Engineer: A methionine on a target loop lies against two helices of this minibinder. The target is a PTS EIIB type-2 domain-containing protein from Atopobiaceae, possibly just one domain of it.

Target: MKKIYAVCGSGVATSTMIAAKIREYLEARGVQCDVQTTNYGMVNGGGLVADCLVSTNPNIKCGDIPVVPGVALLTGMGEEAVLEQVYQIVKD

Starting binder: PSIEEAALKYTGNPKAAKEIVDVVKKNFKDEEVVGEKVDKILQKYGVEDENILKLGPAVKAAVKALKAKAEAKEANS

Here is the predicted structure of the unmutated complex.
């Protein structure tokens, strides 16, 4: 089971939508995943454990967890490239 | 609404709106480049994610329309 967090700078609706897009993409490709939302406070606290973090803020860090820029999932431009990057990080 | 109107409405900043419109007009043939540059502008001006979500479809539609117009013009050459 792969663990992924989606984090946004505002509204829960935007992070939930990002999480849904990631989940749908990975499940269609046979990856079992747990995609959840979080907030910058939890990310900056450094206690998160995950295989990948997708963030609309490009400057965040969370230990050694790979961070994928998620703004394309909000704009709808270049979504596939972002989703494929996430897939490559978490695939077997 | 036009890309100019949508960009101003959702950024609340004429400078941000102008930068977005310029990027779309200059780079419309490569949607990935438009997306990358627009995303950077939105982050530069601190546009909230909910407004980004609303602006994105307008930018994508403008890119698509400009691509279609350019392809039609080239086919007449």

Analyst: That is target M77, met by binder E31, V38, V59 and K60. All structures here are computed, and so are the binding effects, with nothing measured.

Engineer: The first mutant has D to E at position 39, Q to V at position 43 and V to I at position 59. The first two sites touch target V71, the third M77. Does binding weaken or strengthen?

Analyst: It strengthens, by prediction, so this becomes the working design. E39 and I59 keep their partners, while V43 moves to target P58. Extra hydrocarbon may suit these nonpolar residues, though no substitution is isolated.

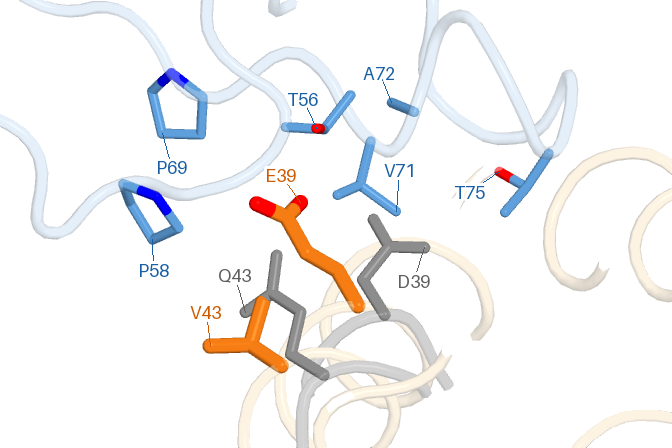
D to E at position 39 and Q to V at position 43 near target P58 and V71, with old side chains gray, new ones orange and target residues blue. Only one of the repeated predictions is pictured each time, with dashes for its possible hydrogen bonds; the description keeps to bonds found in a majority of the models.

Engineer: Take E to D at position 50, which grazes target G11 and T14, and L to V at position 53, which rests on T14, M17 and L74. What is the expected effect?

Analyst: Essentially none, so neither is adopted. D50 hydrogen-bonds through its backbone to target S10, V53 keeps only L74, and binder E32 nears the like-charged target E80. Gains and losses may cancel.

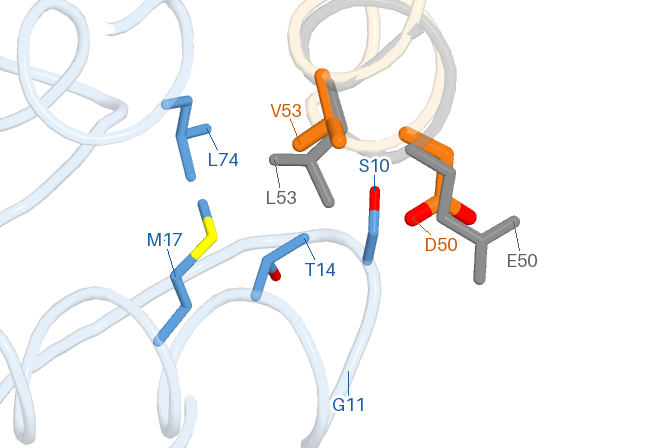
L to V at position 53 and E to D at position 50, near target S10, T14, M17 and L74.

Engineer: Your verdict on G to H at position 35 and D to N at position 49? Binder G35 skims target M77; D49 hydrogen-bonds to T56 and the G9 backbone and touches T14 and L74.

Analyst: A large predicted hindrance, with no reliable docking. Backbone amides may prefer aspartate's charge, or histidine may not fit.

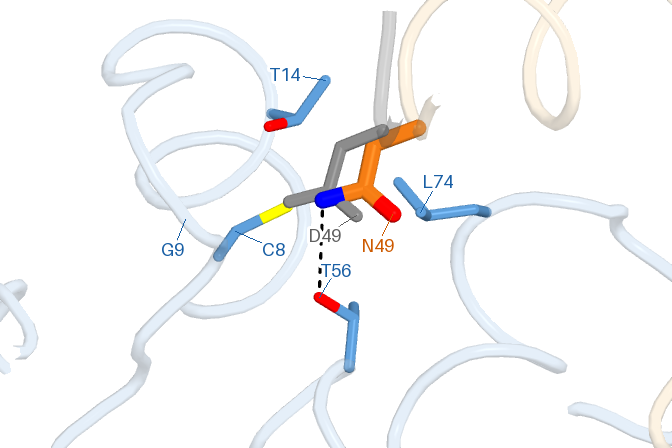
D to N at position 49, near target G9, T14, T56 and L74.

Engineer: Is binding diminished by V to E at position 43, on target P58, and L to Y at position 53, on T14, M17 and L74?

Analyst: No, it is predicted to stay about level, and the working design stands. E43 only grazes P58, Y53 keeps just M17, and binder K60 leaves target G76. Those contacts seem dispensable here.

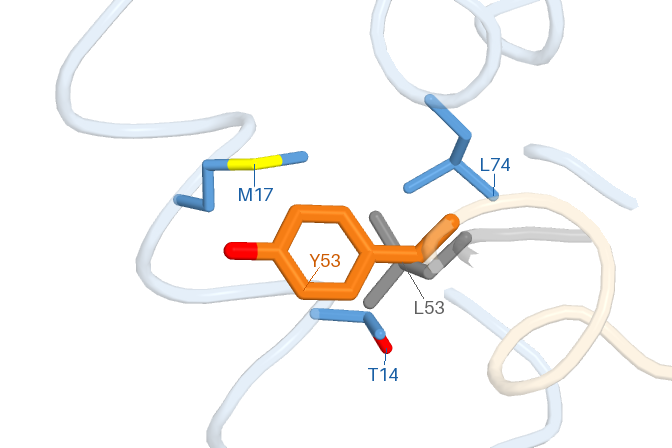
L to Y at position 53, near target T14, M17 and L74.

Engineer: L to V at position 53 again, with K to R at position 60, which lies on target G76 and M77: keep or toss?

Analyst: Keep both; predicted binding improves. V53 retains only L74, but R60 adds a hydrogen bond to the target's T75 backbone, and binder E32 and V63 reach target A81 and M77. Arginine plausibly suits the backbone carbonyls at this helix end.

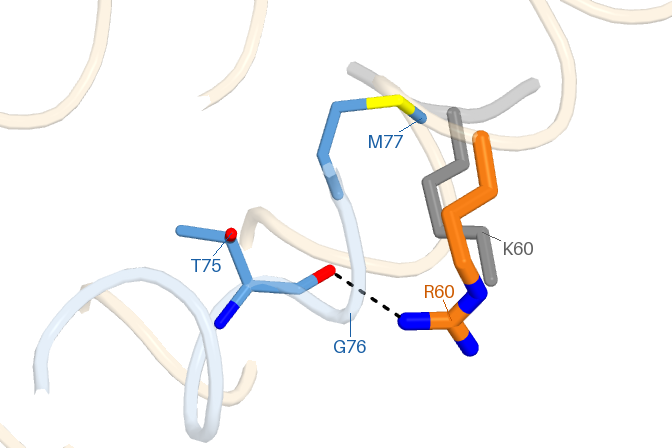
K to R at position 60, near target T75, G76 and M77.

Engineer: With E to R at position 36 and K to R at position 69, neither in steady contact, does the binder hold on differently?

Analyst: It holds better in the prediction, and both stay. Neither arginine settles on the target. Binder D49 gains a bond to the target's S10 backbone, but any link is indirect.

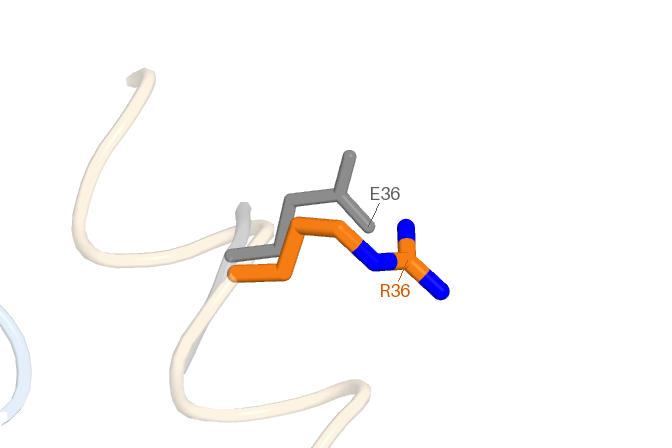
E to R at position 36, with no target residue close enough to draw.

Engineer: Binder E50 now touches target S10, with a backbone hydrogen bond, while binder S77 has no steady partner. Do E to D at position 50 and S to Q at position 77 weaken or strengthen binding?

Analyst: They strengthen predicted binding and carry forward. Yet D50 merely brushes target S10 and T14, Q77 stays free, and D49 loses its S10 bond. The contacts don't explain the gain.

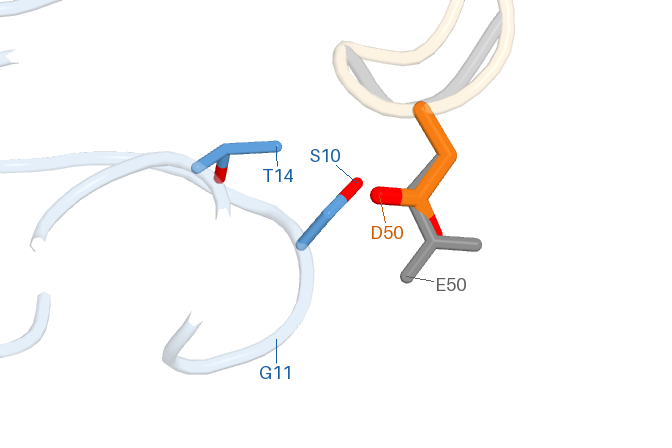
E to D at position 50, near target S10, G11 and T14.

Engineer: What should I expect from I to L at position 3, E to S at position 48 and K to H at position 73? Only E48 even grazes the target, at S10.

Analyst: Enhanced binding is expected, so all three stay. None makes a lasting contact, leaving the cause unclear.

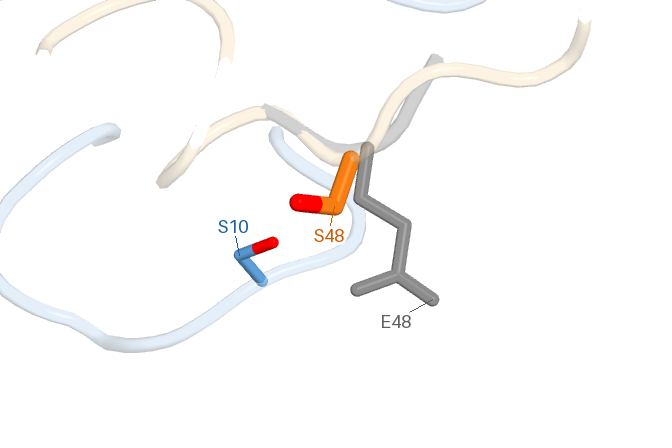
E to S at position 48, near target S10.

Engineer: Help or hindrance: E to Q at position 31, on target M77, and R to H at position 60, which bonds to T75 and covers G76 and M77?

Analyst: A predicted hindrance, so both are dropped. Q31 still meets M77, and H60 keeps its packing and bonds to the backbones of both T75 and G76. The altered charges may matter more than the added bond.

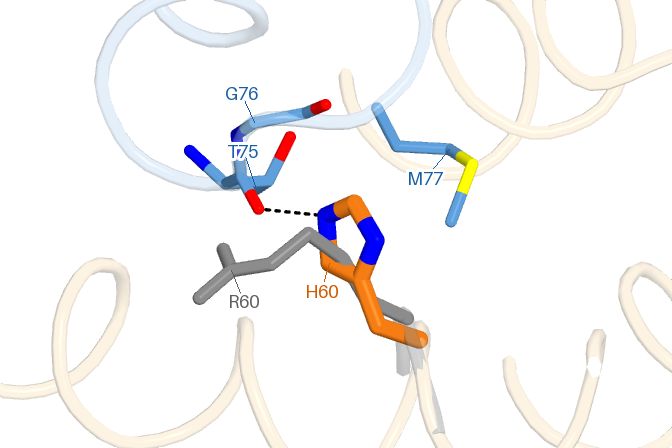
R to H at position 60, near target T75, G76 and M77.

Engineer: Is binding diminished by E to V at position 39, on target V71, and D to H at position 50, beside S10 and T14?

Analyst: Yes, greatly, as modelled. V39 adds target A72 and H50 makes a backbone bond to S10, but binder E32, D49 and I59 lose target A81, T14 and M77, respectively. The binder may sit less snugly overall.

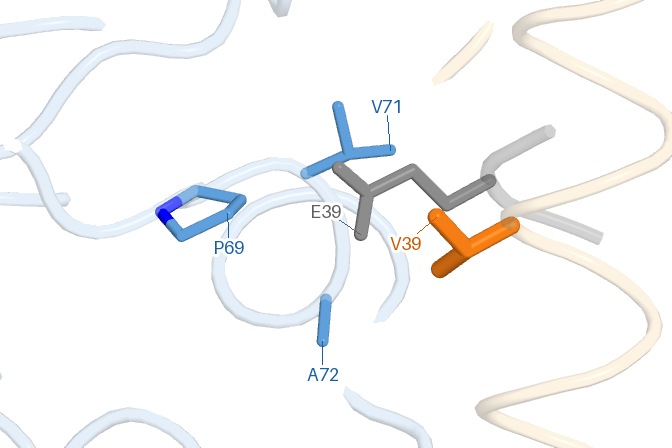
E to V at position 39, near target P69, V71 and A72.

Engineer: Keep or toss I to F at position 52, against target V71 and L74, with I to L at position 59, against M77?

Analyst: Toss; predicted binding worsens sharply. Both keep their partners, so the contacts offer no explanation. Shape may count as well as hydrophobicity.

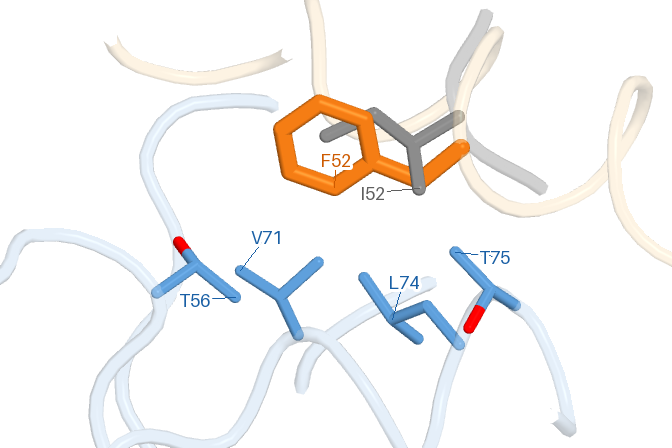
I to F at position 52, near target T56, V71, L74 and T75.

Engineer: Does the hold change with E to F at position 31, on target M77, and G to N at position 56, barely reaching T75?

Analyst: Yes, the predicted hold is far poorer, with no dependable placement. Glycine may leave room that asparagine fills, though phenylalanine could also be responsible.

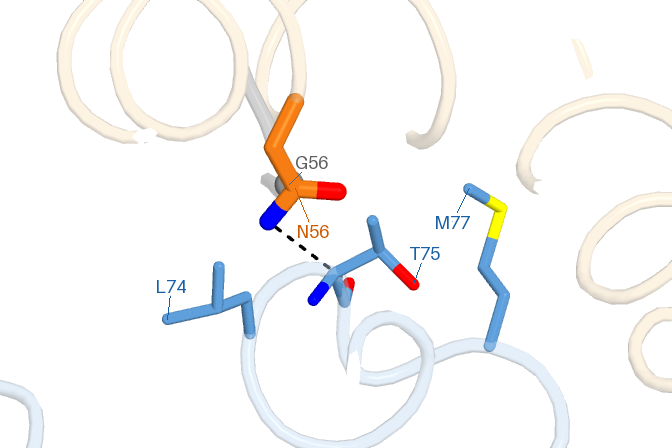
G to N at position 56, near target L74, T75 and M77.

Engineer: Take L to Q at position 42, skimming target V71 and T75, and R to M at position 60, bonded to T75. Weaker or stronger?

Analyst: Much weaker, by prediction. Q42 touches V71, but M60 keeps only M77, since methionine cannot donate that hydrogen bond. Binder D49 also loses target T14, and I52 loses V71, suggesting wider loosening.

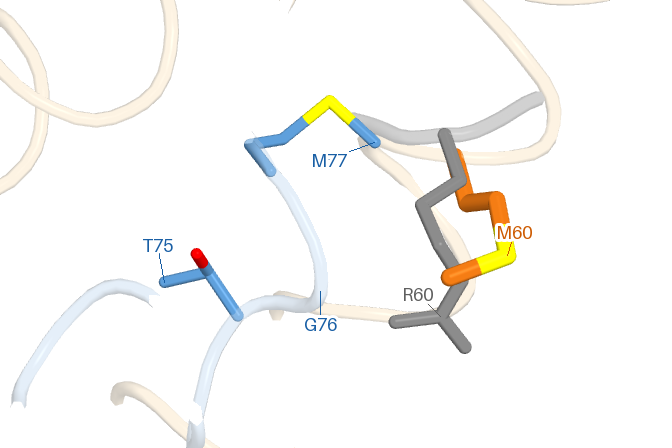
R to M at position 60, near target T75, G76 and M77.

Engineer: What is the expected effect of P to Q at position 1, without steady contact, and E to S at position 39, on target V71?

Analyst: Enhanced binding is expected, and both join the working design. Q1 stays free and S39 still meets V71. A small, uncharged residue may sit more easily there, though the two aren't separated.

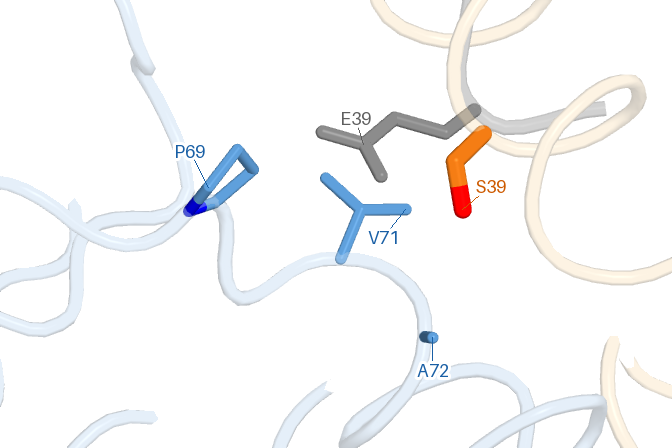
E to S at position 39, near target P69, V71 and A72.

Engineer: Your verdict on E to Q at position 31, V to D at position 43 and I to M at position 59? Binder V43 touches target P58, the others M77.

Analyst: A major predicted hindrance. Those contacts persist and M59 adds target T75, but binder D49 stops packing against target T56. A short carboxylate may be costly beside proline, although the longer glutamate was tolerated earlier.

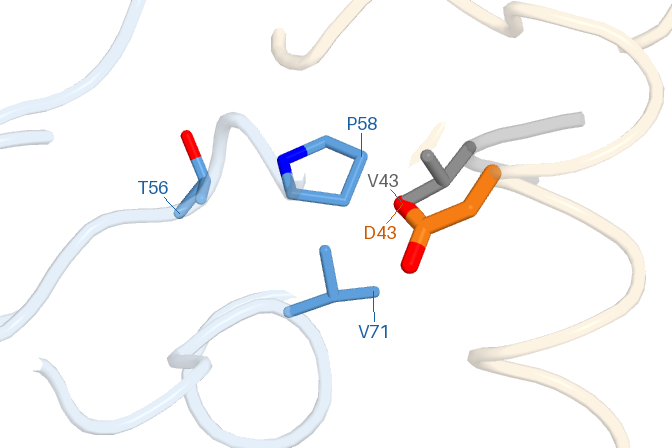
V to D at position 43, near target T56, P58 and V71.

Engineer: Is binding diminished by L to K at position 42, D to E at position 50 and I to V at position 52? In order, they skim target V71 and T75, bond to S10, and rest on V71 and L74.

Analyst: Yes, severely, in the prediction. K42 meets V71, E50 loses the bond, and V52 keeps only L74. Trading hydrocarbon for charge around V71 may contribute.

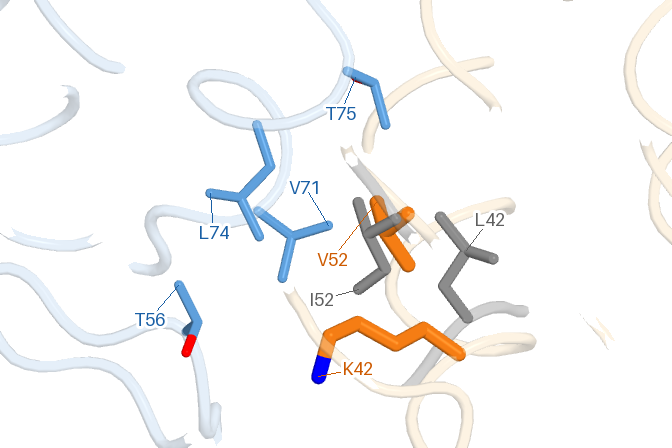
I to V at position 52 and L to K at position 42, near target V71, L74 and T75.

Engineer: G to N at position 35, grazing target M77 and G78, with V to R at position 43, on P58: keep or toss?

Analyst: Toss; predicted binding is far worse. N35 touches target V71 and A72 and bonds to T75 and the M77 backbone; R43 bonds to T56 and touches N57. Binder D49 and D50 gain bonds too, but D49 loses its packing on T56, and I52 on V71. Added bulk may displace the binder.

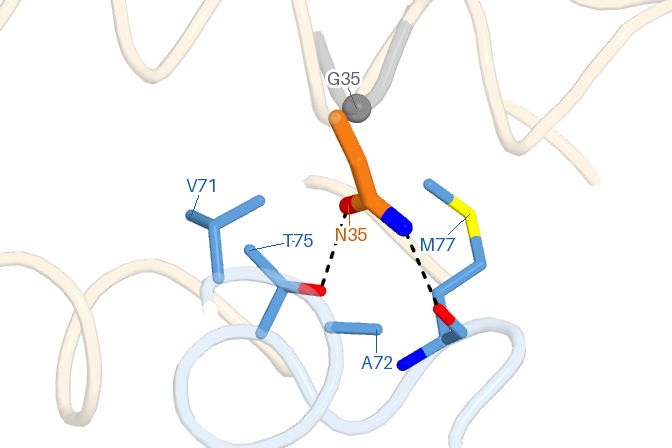
G to N at position 35, with the old binder laid onto the new pose, near target V71, A72, T75 and M77.

Engineer: Does the hold change with S to H at position 39, on target V71, and G to S at position 56, skimming T75?

Analyst: Yes, it slips badly in the model. Binder H39 and S56 bond to the backbones of target T56 and L74, respectively, but binder V43, D49 and I52 lose packing on target P58, T56 and V71. Larger residues may prop the surfaces apart.

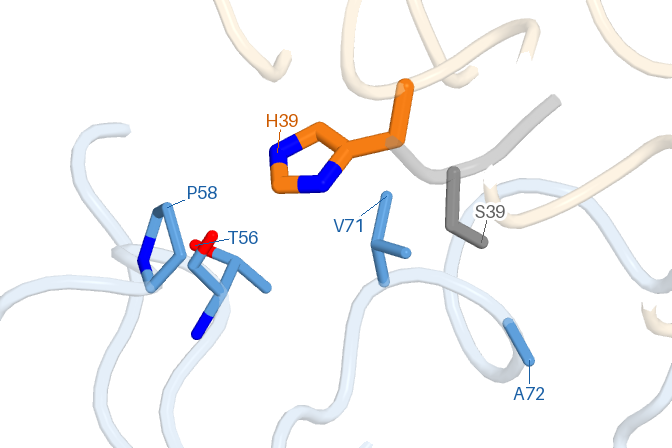
S to H at position 39, near target T56, P58, V71 and A72.

Engineer: Do V to R at position 43, on target P58, and R to K at position 60, bonded to T75, weaken or strengthen binding?

Analyst: They weaken predicted binding. R43 bonds to the target's T56 backbone and touches P58 and V71, and binder I52 gains T75. That apparently fails to offset K60 losing the T75 bond and D49 losing its T56 packing.

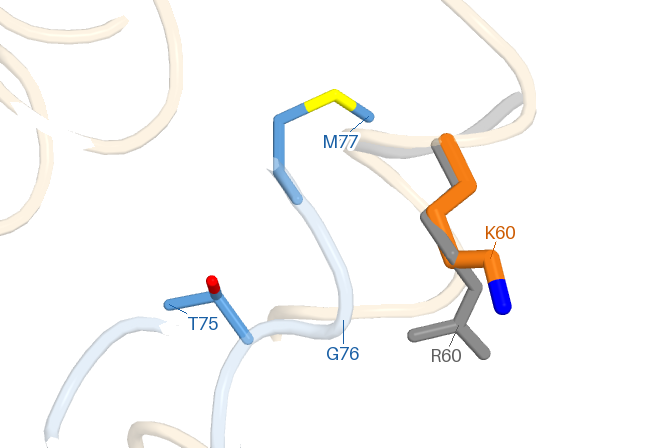
R to K at position 60, near target T75, G76 and M77.

Engineer: Which design is best overall?

Analyst: The working design that gained Q1 and S39, with a confidently modelled interface and far better predicted binding than the start.

Final binder: QSLEEAALKYTGNPKAAKEIVDVVKKNFKDEEVVGRKVSKILVKYGVSDDNIVKLGPAIRAAVKALKARAEAHEANQ

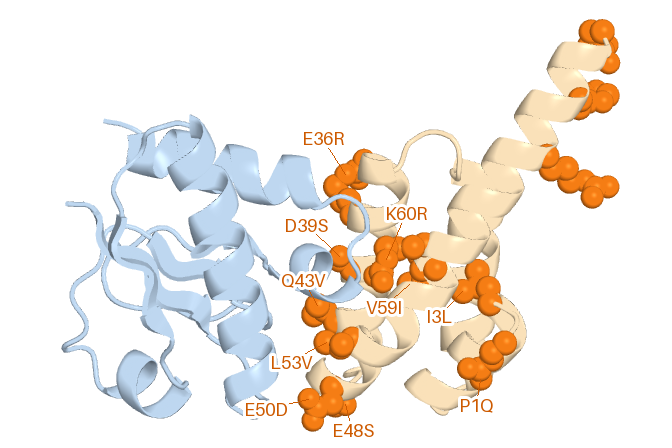
The whole final complex, target pale blue and binder pale orange, with side chains that differ from the start as orange spheres.

Engineer: What does this target want?

Analyst: The predictions favor two polar anchors on the binder: aspartate at 49, bonding to target T56 and the G9 and S10 backbones, and arginine at 60, bonding to the T75 backbone. They also favor compact hydrophobic packing, with binder I52 on target V71 and L74, V53 on L74, and V43 on P58. Binder V34, I59 and V63 surround target M77, alongside E31.

They lean toward serine at binder position 39, aspartate at 50 and glycine at 35 and 56. They disfavor enlarging those glycines, replacing I52, putting polar residues at 42, and adding hydrogen bonds at the expense of packing. Since the substitutions always come in groups, each single preference remains an inference.